The target is the tellurite resistance protein TerB from Halomonas, or possibly one domain of it. The site is a surface of helices and connecting loops that mixes hydrophobic and charged side chains, and the binder is a nanobody.

Target sequence: MIDSIQRFFNDFMVTEAGGKAATAPTLELATAALLFEVARADYHLDDSEVALLRDQLRRRFALEETDLDELLRLAREEAESAVDHYQFVSLVKEHFDYAQRCELVRMMWSLSLADGEQHHLEEHRIRRLAELLHVSHSDFIRAKLQVQEGTAD

Starting nanobody: QVQLVETGGGLVQAGGSLRLSCAASGSISSINSYGWFRQAPGKEREFVATILSYNGNTYYADSVKGRFTISRDNGKNMVYLQMHSLKPEDTAIYYCAASPLSAYDYEIWYNYWGQGTQVTVSS

In silico complex, binder last:
Amino acid sequence: MIDSIQRFFNDFMVTEAGGKAATAPTLELATAALLFEVARADYHLDDSEVALLRDQLRRRFALEETDLDELLRLAREEAESAVDHYQFVSLVKEHFDYAQRCELVRMMWSLSLADGEQHHLEEHRIRRLAELLHVSHSDFIRAKLQVQEGTAD
Amino acid sequence: QVQLVETGGGLVQAGGSLRLSCAASGSISSINSYGWFRQAPGKEREFVATILSYNGNTYYADSVKGRFTISRDNGKNMVYLQMHSLKPEDTAIYYCAASPLSAYDYEIWYNYWGQGTQVTVSS
Repeated sequence: MIDSIQRFFNDFMVTEAGGKAATAPTLELATAALLFEVARADYHLDDSEVALLRDQLRRRFALEETDLDELLRLAREEAESAVDHYQFVSLVKEHFDYAQRCELVRMMWSLSLADGEQHHLEEHRIRRLAELLHVSHSDFIRAKLQVQEGTAD
Repeated sequence: QVQLVETGGGLVQAGGSLRLSCAASGSISSINSYGWFRQAPGKEREFVATILSYNGNTYYADSVKGRFTISRDNGKNMVYLQMHSLKPEDTAIYYCAASPLSAYDYEIWYNYWGQGTQVTVSS
């Protein structure tokens, strides 16, 4: 999985603007891949989880629908194989400041809590990803509470 | 590292026009979007417009659609906001912002910010 996405990333960094890399910017791909890691914590992706992830990406990033389709296809294919999320985490840590990394954790919680139920495998993965992203435990908990307050309302 | 400097602010009468400029310098090859935000006195900063590098598409807040145009000079490190039919409620500090992402109207995704330029629209 990582090798395919890393190869796509390297092609994007080498090719001119408007090449094949112009269809899926690399930081958006890393973000989607980390969100997919949360969604597949029970080794099953359902259509409602994919639709929610699509909606989160659409609301946050100005992506054309064809670019968003390709991004989700690549991230889903990588999620169906062995996953080494370290390289995605490293890319995010290099380019996202602390507030942006906290927002990513909030997006993970928003995805995990969308059906009003808490999924223990997804919570464990969010906690591990937040630790790798150097998001404090207090901000990890705060992000969960913020999403729960939004859904309770 | 990216630096953004806004110019072109000033005092203008309602119905008038003004053009803001944003000069970008530094590691700008990594930038995928440029945006304009504004903050009126006592209000939160709000989205005005964004332009994407990879496809050239533009997006606007509803309050400025049809009156404001964001543009970029492909051969220069300049981003512009052309403002027409200005209203007193357009009075604000206008900020240029830049992102390595295809950022939209969420300011949290913009990594770099200018110091702002004041626009005052008199009635």

Residues are numbered sequentially along each chain, without an antibody numbering scheme. All structures and binding effects here come from computation, and only experiment could confirm them.

The nanobody's CDR2 lies against the target's A62, E64 and D67, while CDR3 reaches L27, E28, R60 to A62, and the stretch from H95 to M107. Every mutation is in the nanobody, and each design is compared with the working design, the best one so far.

We begin in CDR2 with N57S, which is predicted to be tolerated. The asparagine hydrogen-bonds to the target's E64, whereas the shorter serine makes no lasting contact. That bond apparently adds little, perhaps because water can replace it. With nothing gained, N57 stays.

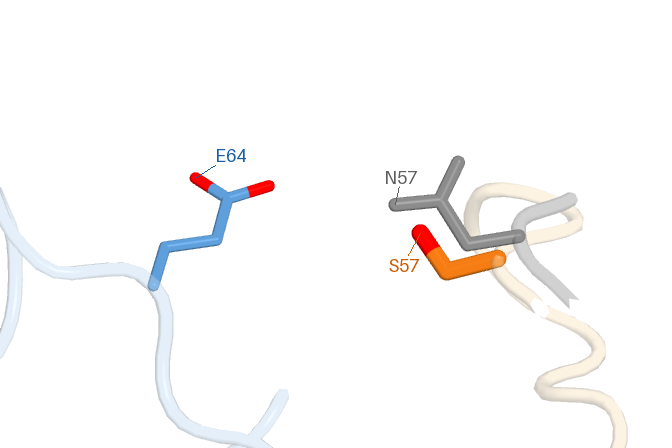
N57S near the target's E64, with the old side chain in gray, the new one in orange and target residues in blue. These views use one predicted model apiece and draw its polar contacts as dashes; the text goes by what most predictions agree on, which may be fewer bonds.

Y59I, also in CDR2, leaves predicted binding about the same. Isoleucine rests against the target's A62 just as tyrosine does, and the nanobody's I108 picks up packing with the target's Q100. Covering an alanine does not seem to require a ring. The working design keeps Y59.

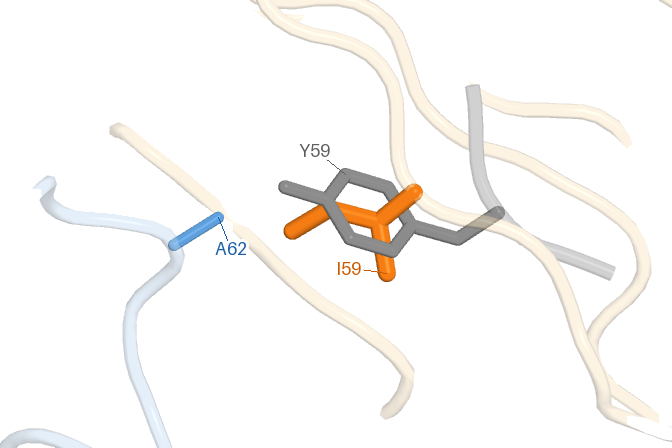
Y59I beside the target's A62.

The CDR3 pair Y104K and W109M is predicted to weaken binding. Y104 originally touches the target's A62, and W109 spreads across its F61, F96, Q100, E103 and M107. The mutant cannot be placed reliably, so its contacts are unknown. A flexible methionine may cover less than the broad indole ring, but this design cannot separate the mutations. Neither is kept.

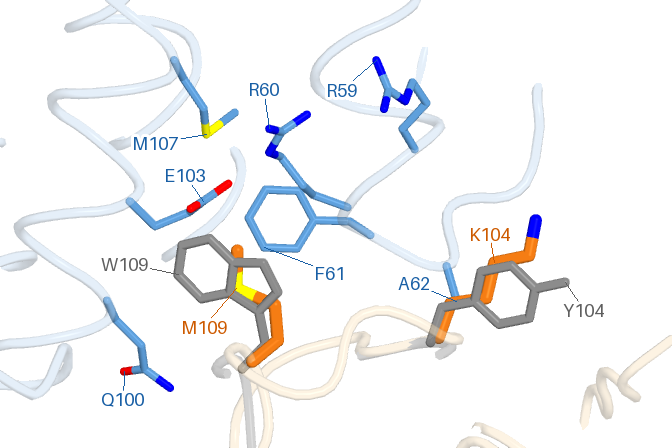
Y104K and W109M with the target's R59 to A62, Q100, E103 and M107.

Combining I108E with W109Y is predicted to be severely damaging. I108 normally lies against the target's A99 and E103, with a backbone hydrogen bond to Q100. The pair puts a charge there and a smaller ring next door, and no dependable binding arrangement emerges. Both are discarded.

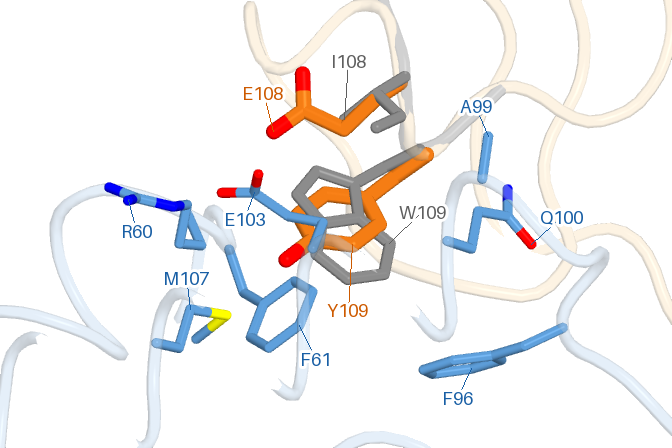
I108E and W109Y laid onto the earlier pose, near the target's F61, F96, A99, Q100 and E103.

On its own, I108E is predicted to weaken binding, again with an uncertain pose. Glutamate would bring negative charge close to the target's E103 and remove a hydrophobic partner for A99, which plausibly explains the loss. The previous pair does worse still, suggesting that W109Y carries its own cost. I108 remains.

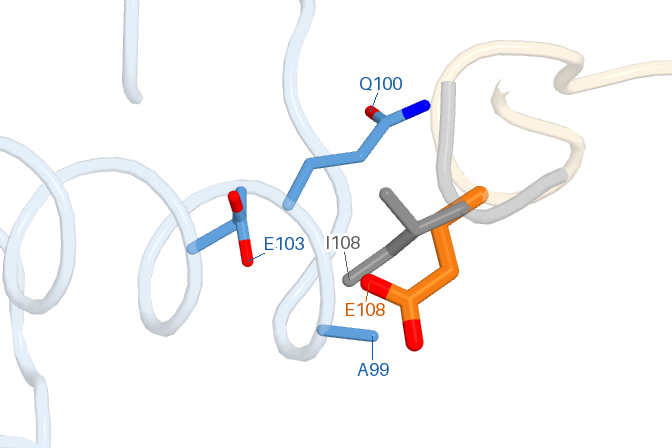
I108E with the target's A99, Q100 and E103.

P100S, near the start of CDR3, is predicted to be damaging. The proline ring sits against the target's L27, which serine only grazes. Proline also restricts the backbone, so the loss could reflect a looser loop as well as poorer hydrophobic contact. We keep P100.

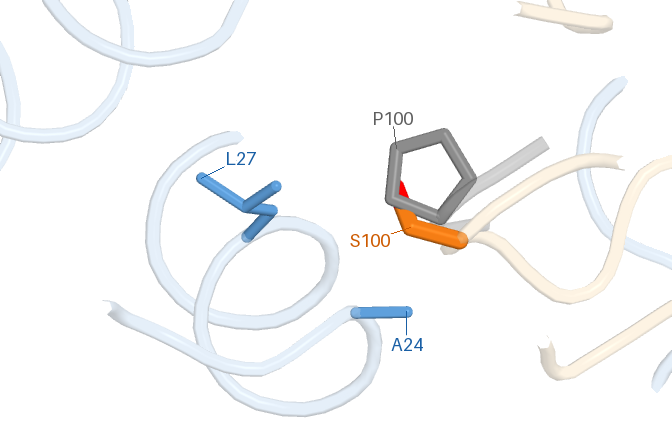
P100S near the target's A24 and L27.

For I108H together with Y110T, the prediction is much weaker binding. Histidine is more polar than the isoleucine facing the target's A99 and E103, while threonine replaces a tyrosine that only brushes the target's Q100. The resulting pose is too uncertain to read, and the blame cannot be divided. Neither goes forward.

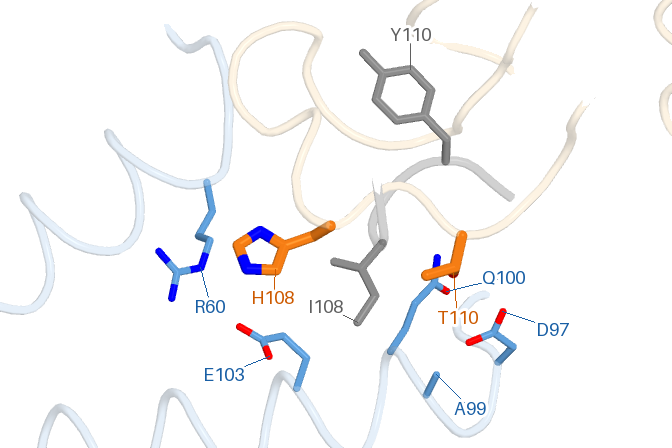
I108H and Y110T laid onto the earlier pose, near the target's R60, A99, Q100 and E103.

Y106Q, in CDR3, is predicted to strengthen binding greatly. Tyrosine both leans on the target's R60 and hydrogen-bonds to it, yet glutamine hardly reaches that arginine. Elsewhere, the nanobody's I108 gains packing with the target's Q100, but it does so with Y59I too, to no benefit. The contacts therefore do not explain the gain, though the smaller residue may let the loop settle more easily. Y106Q enters the working design.

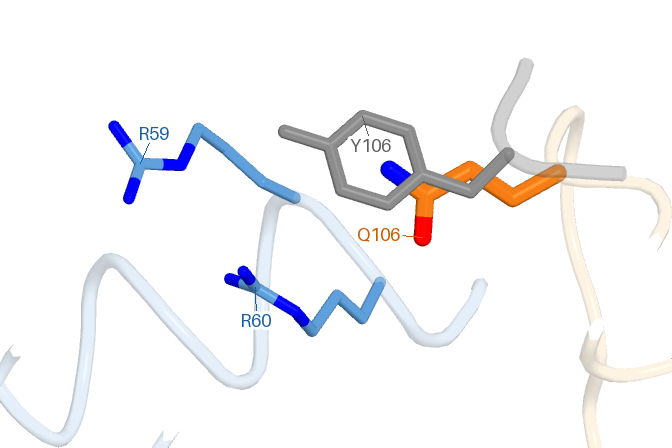
Y106Q beside the target's R59 and R60.

Next, L101V with Y104K is predicted to be advantageous. Valine preserves leucine's contacts with the target's L27, E28, F61 and F96. Lysine, like the tyrosine it replaces, lies along the target's F61 and A62, and it adds a hydrogen bond to the backbone of R58. This suits a side chain with a hydrocarbon stem and a donor at its tip. The nanobody's W109 loses touch with the target's M107. We cannot credit either mutation alone, although lysine's presence here makes W109M the likelier culprit in the earlier pair. Both mutations are carried forward.

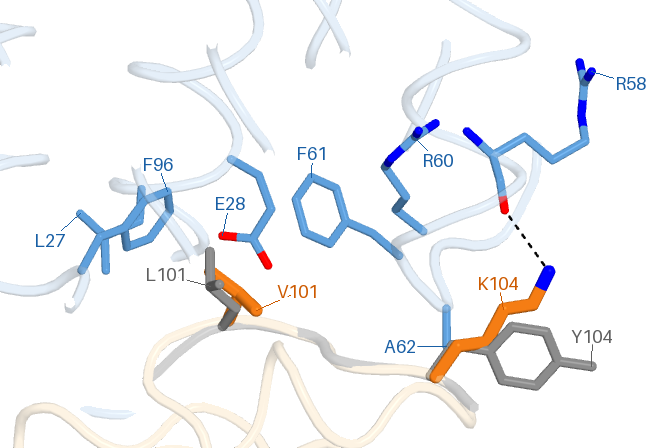
L101V and Y104K among the target's L27, E28, R58, R60, F61, A62 and F96.

In CDR1, N32L makes no appreciable difference to predicted binding. Asparagine skims the target's T23, A24, P25 and E28, while leucine settles more closely against A24 and P25. Meanwhile the nanobody's Y54 loses packing with the target's D67, so the changes may cancel. N32 is retained.

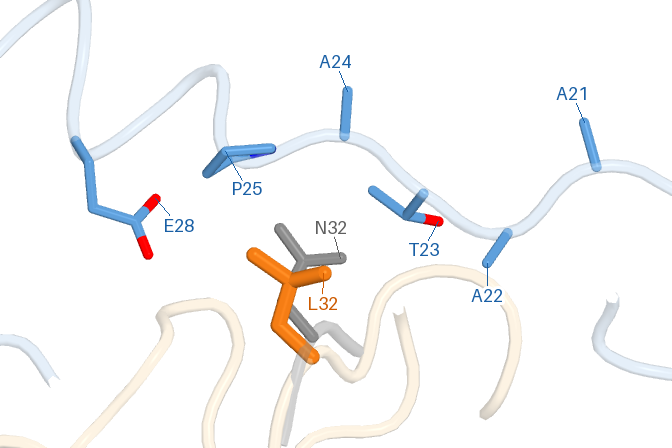
N32L near the target's A21 to P25 and E28.

Y110W is predicted to strengthen binding. Both rings make only glancing contact with the target's Q100. The difference appears at the nanobody's K104, which now also lies against the target's R59 and R60. The tryptophan may thus act indirectly, by supporting the shape of CDR3. It joins the working design.

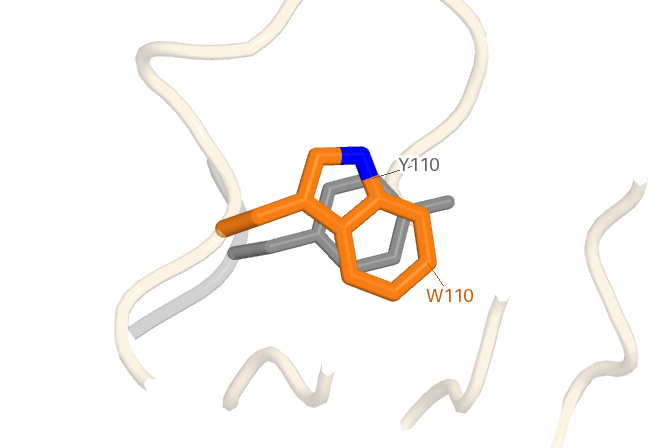
Y110W, with no target residue close enough to be drawn.

Back in CDR2, Y54F plus Y59T is predicted to be damaging. In the working design, Y54 nestles among the target's F9, M13, P25, L63 and D67 and hydrogen-bonds to D67. Phenylalanine lacks the hydroxyl and contacts only F12 and L63, while threonine at 59 largely loses hold of the target's A62. Either reduction could matter, and both tyrosines stay.

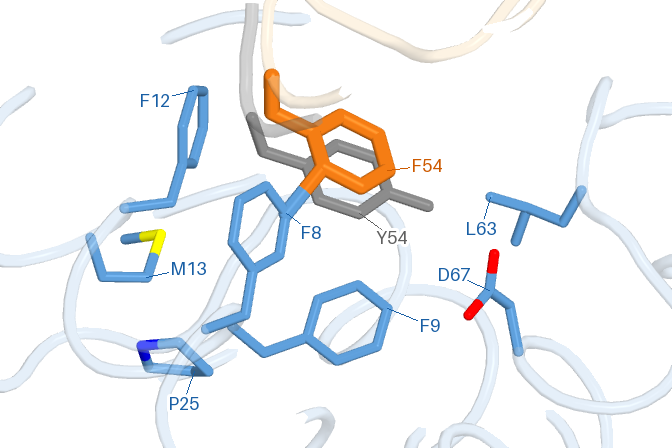
Y54F with the target's F9, F12, M13, P25, L63 and D67.

I108V is predicted to be tolerated. Valine gives up contact with the target's E103 but keeps A99 and Q100, including the backbone hydrogen bond. Set beside the glutamate result, this suggests that a branched hydrophobic side chain matters more than its exact length. The working design is unchanged.

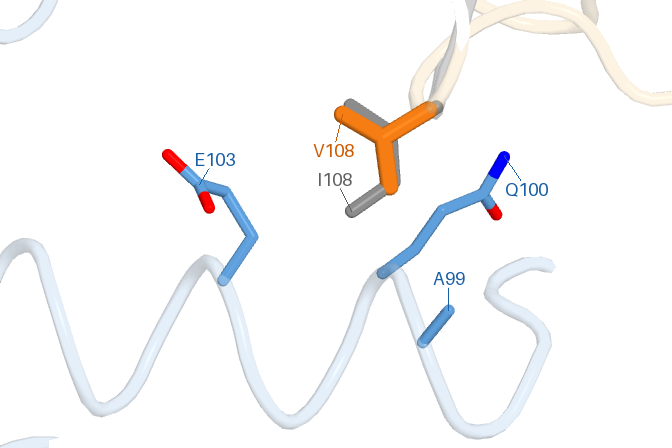
I108V with the target's A99, Q100 and E103.

With Y54W, predicted binding holds roughly level. Tryptophan retains the target's F9, M13 and P25 and reaches T23, but loses L63 and D67. The nanobody's Y59 also gains a hydrogen bond to the target's E64. The bond to D67 thus seems dispensable when other contacts compensate. Y54 is kept.

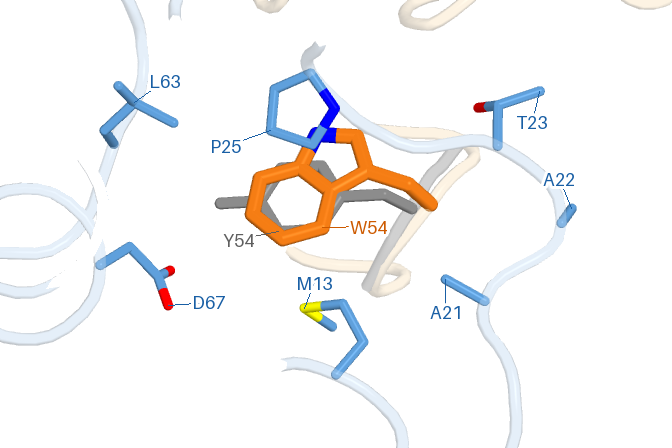
Y54W near the target's M13, T23, P25, L63 and D67.

N111Y, toward the end of CDR3, is predicted to weaken binding sharply. Like asparagine, tyrosine hydrogen-bonds to the target's Q100 and the backbone of H95, and it adds packing against both. However, the nanobody shifts, and its Y54 loses the target's F9, P25 and L63. The bulky ring seems to fit only at the expense of the wider interface, so N111 stays.

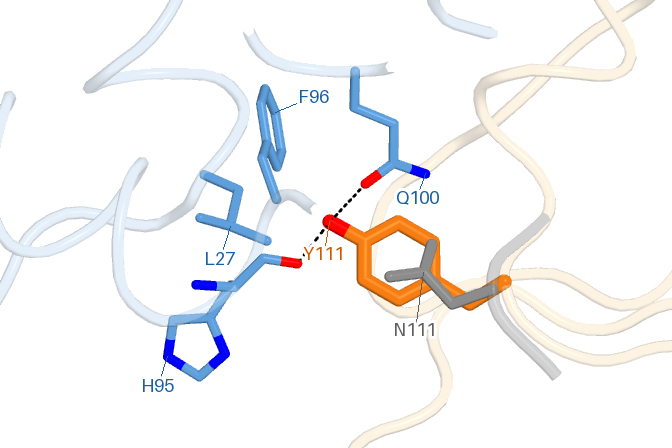
N111Y with the target's L27, H95, F96 and Q100.

The combination of S102N and W109D is predicted to be highly damaging. S102 hydrogen-bonds to the target's E28 through both side chain and backbone, and pairs backbone to backbone with A62. W109 at this stage covers the target's R60, F61, F96, Q100 and E103. No reliable pose is found for the mutant. Asparagine might crowd the serine's bonds, and aspartate is a poor partner for phenylalanines, but their separate effects are unknown. Both are dropped.

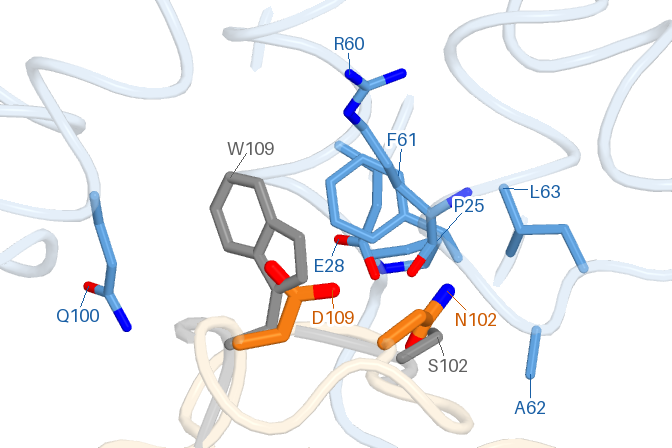
S102N and W109D laid onto the earlier pose, near the target's E28, R60 to L63 and Q100.

V101F with W109E is predicted to weaken binding markedly. Both original residues touch the target's F61 and F96, and the mutant has no trustworthy placement. Phenylalanine may overfill valine's space, while glutamate would put charge against those rings and near the target's E103. Either could be responsible, and neither is adopted.

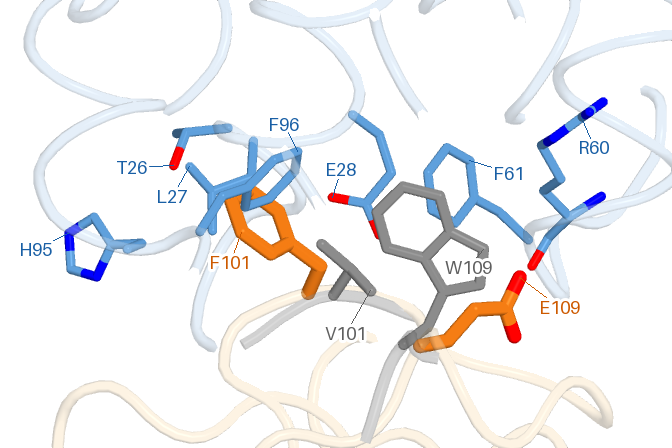
V101F and W109E laid onto the earlier pose, near the target's L27, E28, F61 and F96.

The best design overall carries L101V, Y104K, Y106Q and Y110W. It is predicted to bind much more strongly than the starting nanobody, and its interface is modelled with confidence.

Final nanobody: QVQLVETGGGLVQAGGSLRLSCAASGSISSINSYGWFRQAPGKEREFVATILSYNGNTYYADSVKGRFTISRDNGKNMVYLQMHSLKPEDTAIYYCAASPVSAKDQEIWWNYWGQGTQVTVSS

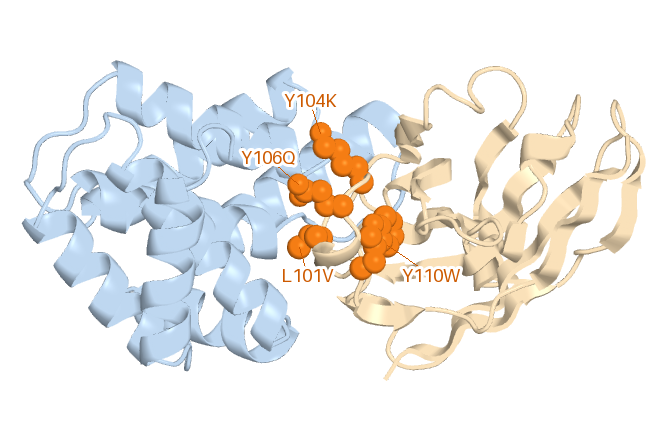
The whole final complex, with the target in pale blue, the nanobody in pale orange and the mutated side chains as orange spheres.

For this target, the predictions favor a CDR3 that covers the hydrophobic surface formed by L27, F61 and F96. On the nanobody, that means proline at 100, a modest aliphatic residue at 101 and tryptophan at 109, although 101 and 109 are changed only in pairs. Position 108 suits isoleucine or valine against the target's A99 and Q100. Compact polar residues supply hydrogen bonds, with S102 reaching the target's E28 and A62, and N111 its H95 and Q100.

The predictions also favor glutamine over tyrosine at 106, tryptophan at 110, and lysine at 104 in company with valine at 101. In CDR2, tyrosine or tryptophan at 54 serves the target's F9, M13 and P25, while positions 57 and 59, like 32 in CDR1, allow some variation. They argue against negative charge at 108, replacing W109, serine at 100 and a bulky ring at 111, where added local contact accompanies losses elsewhere.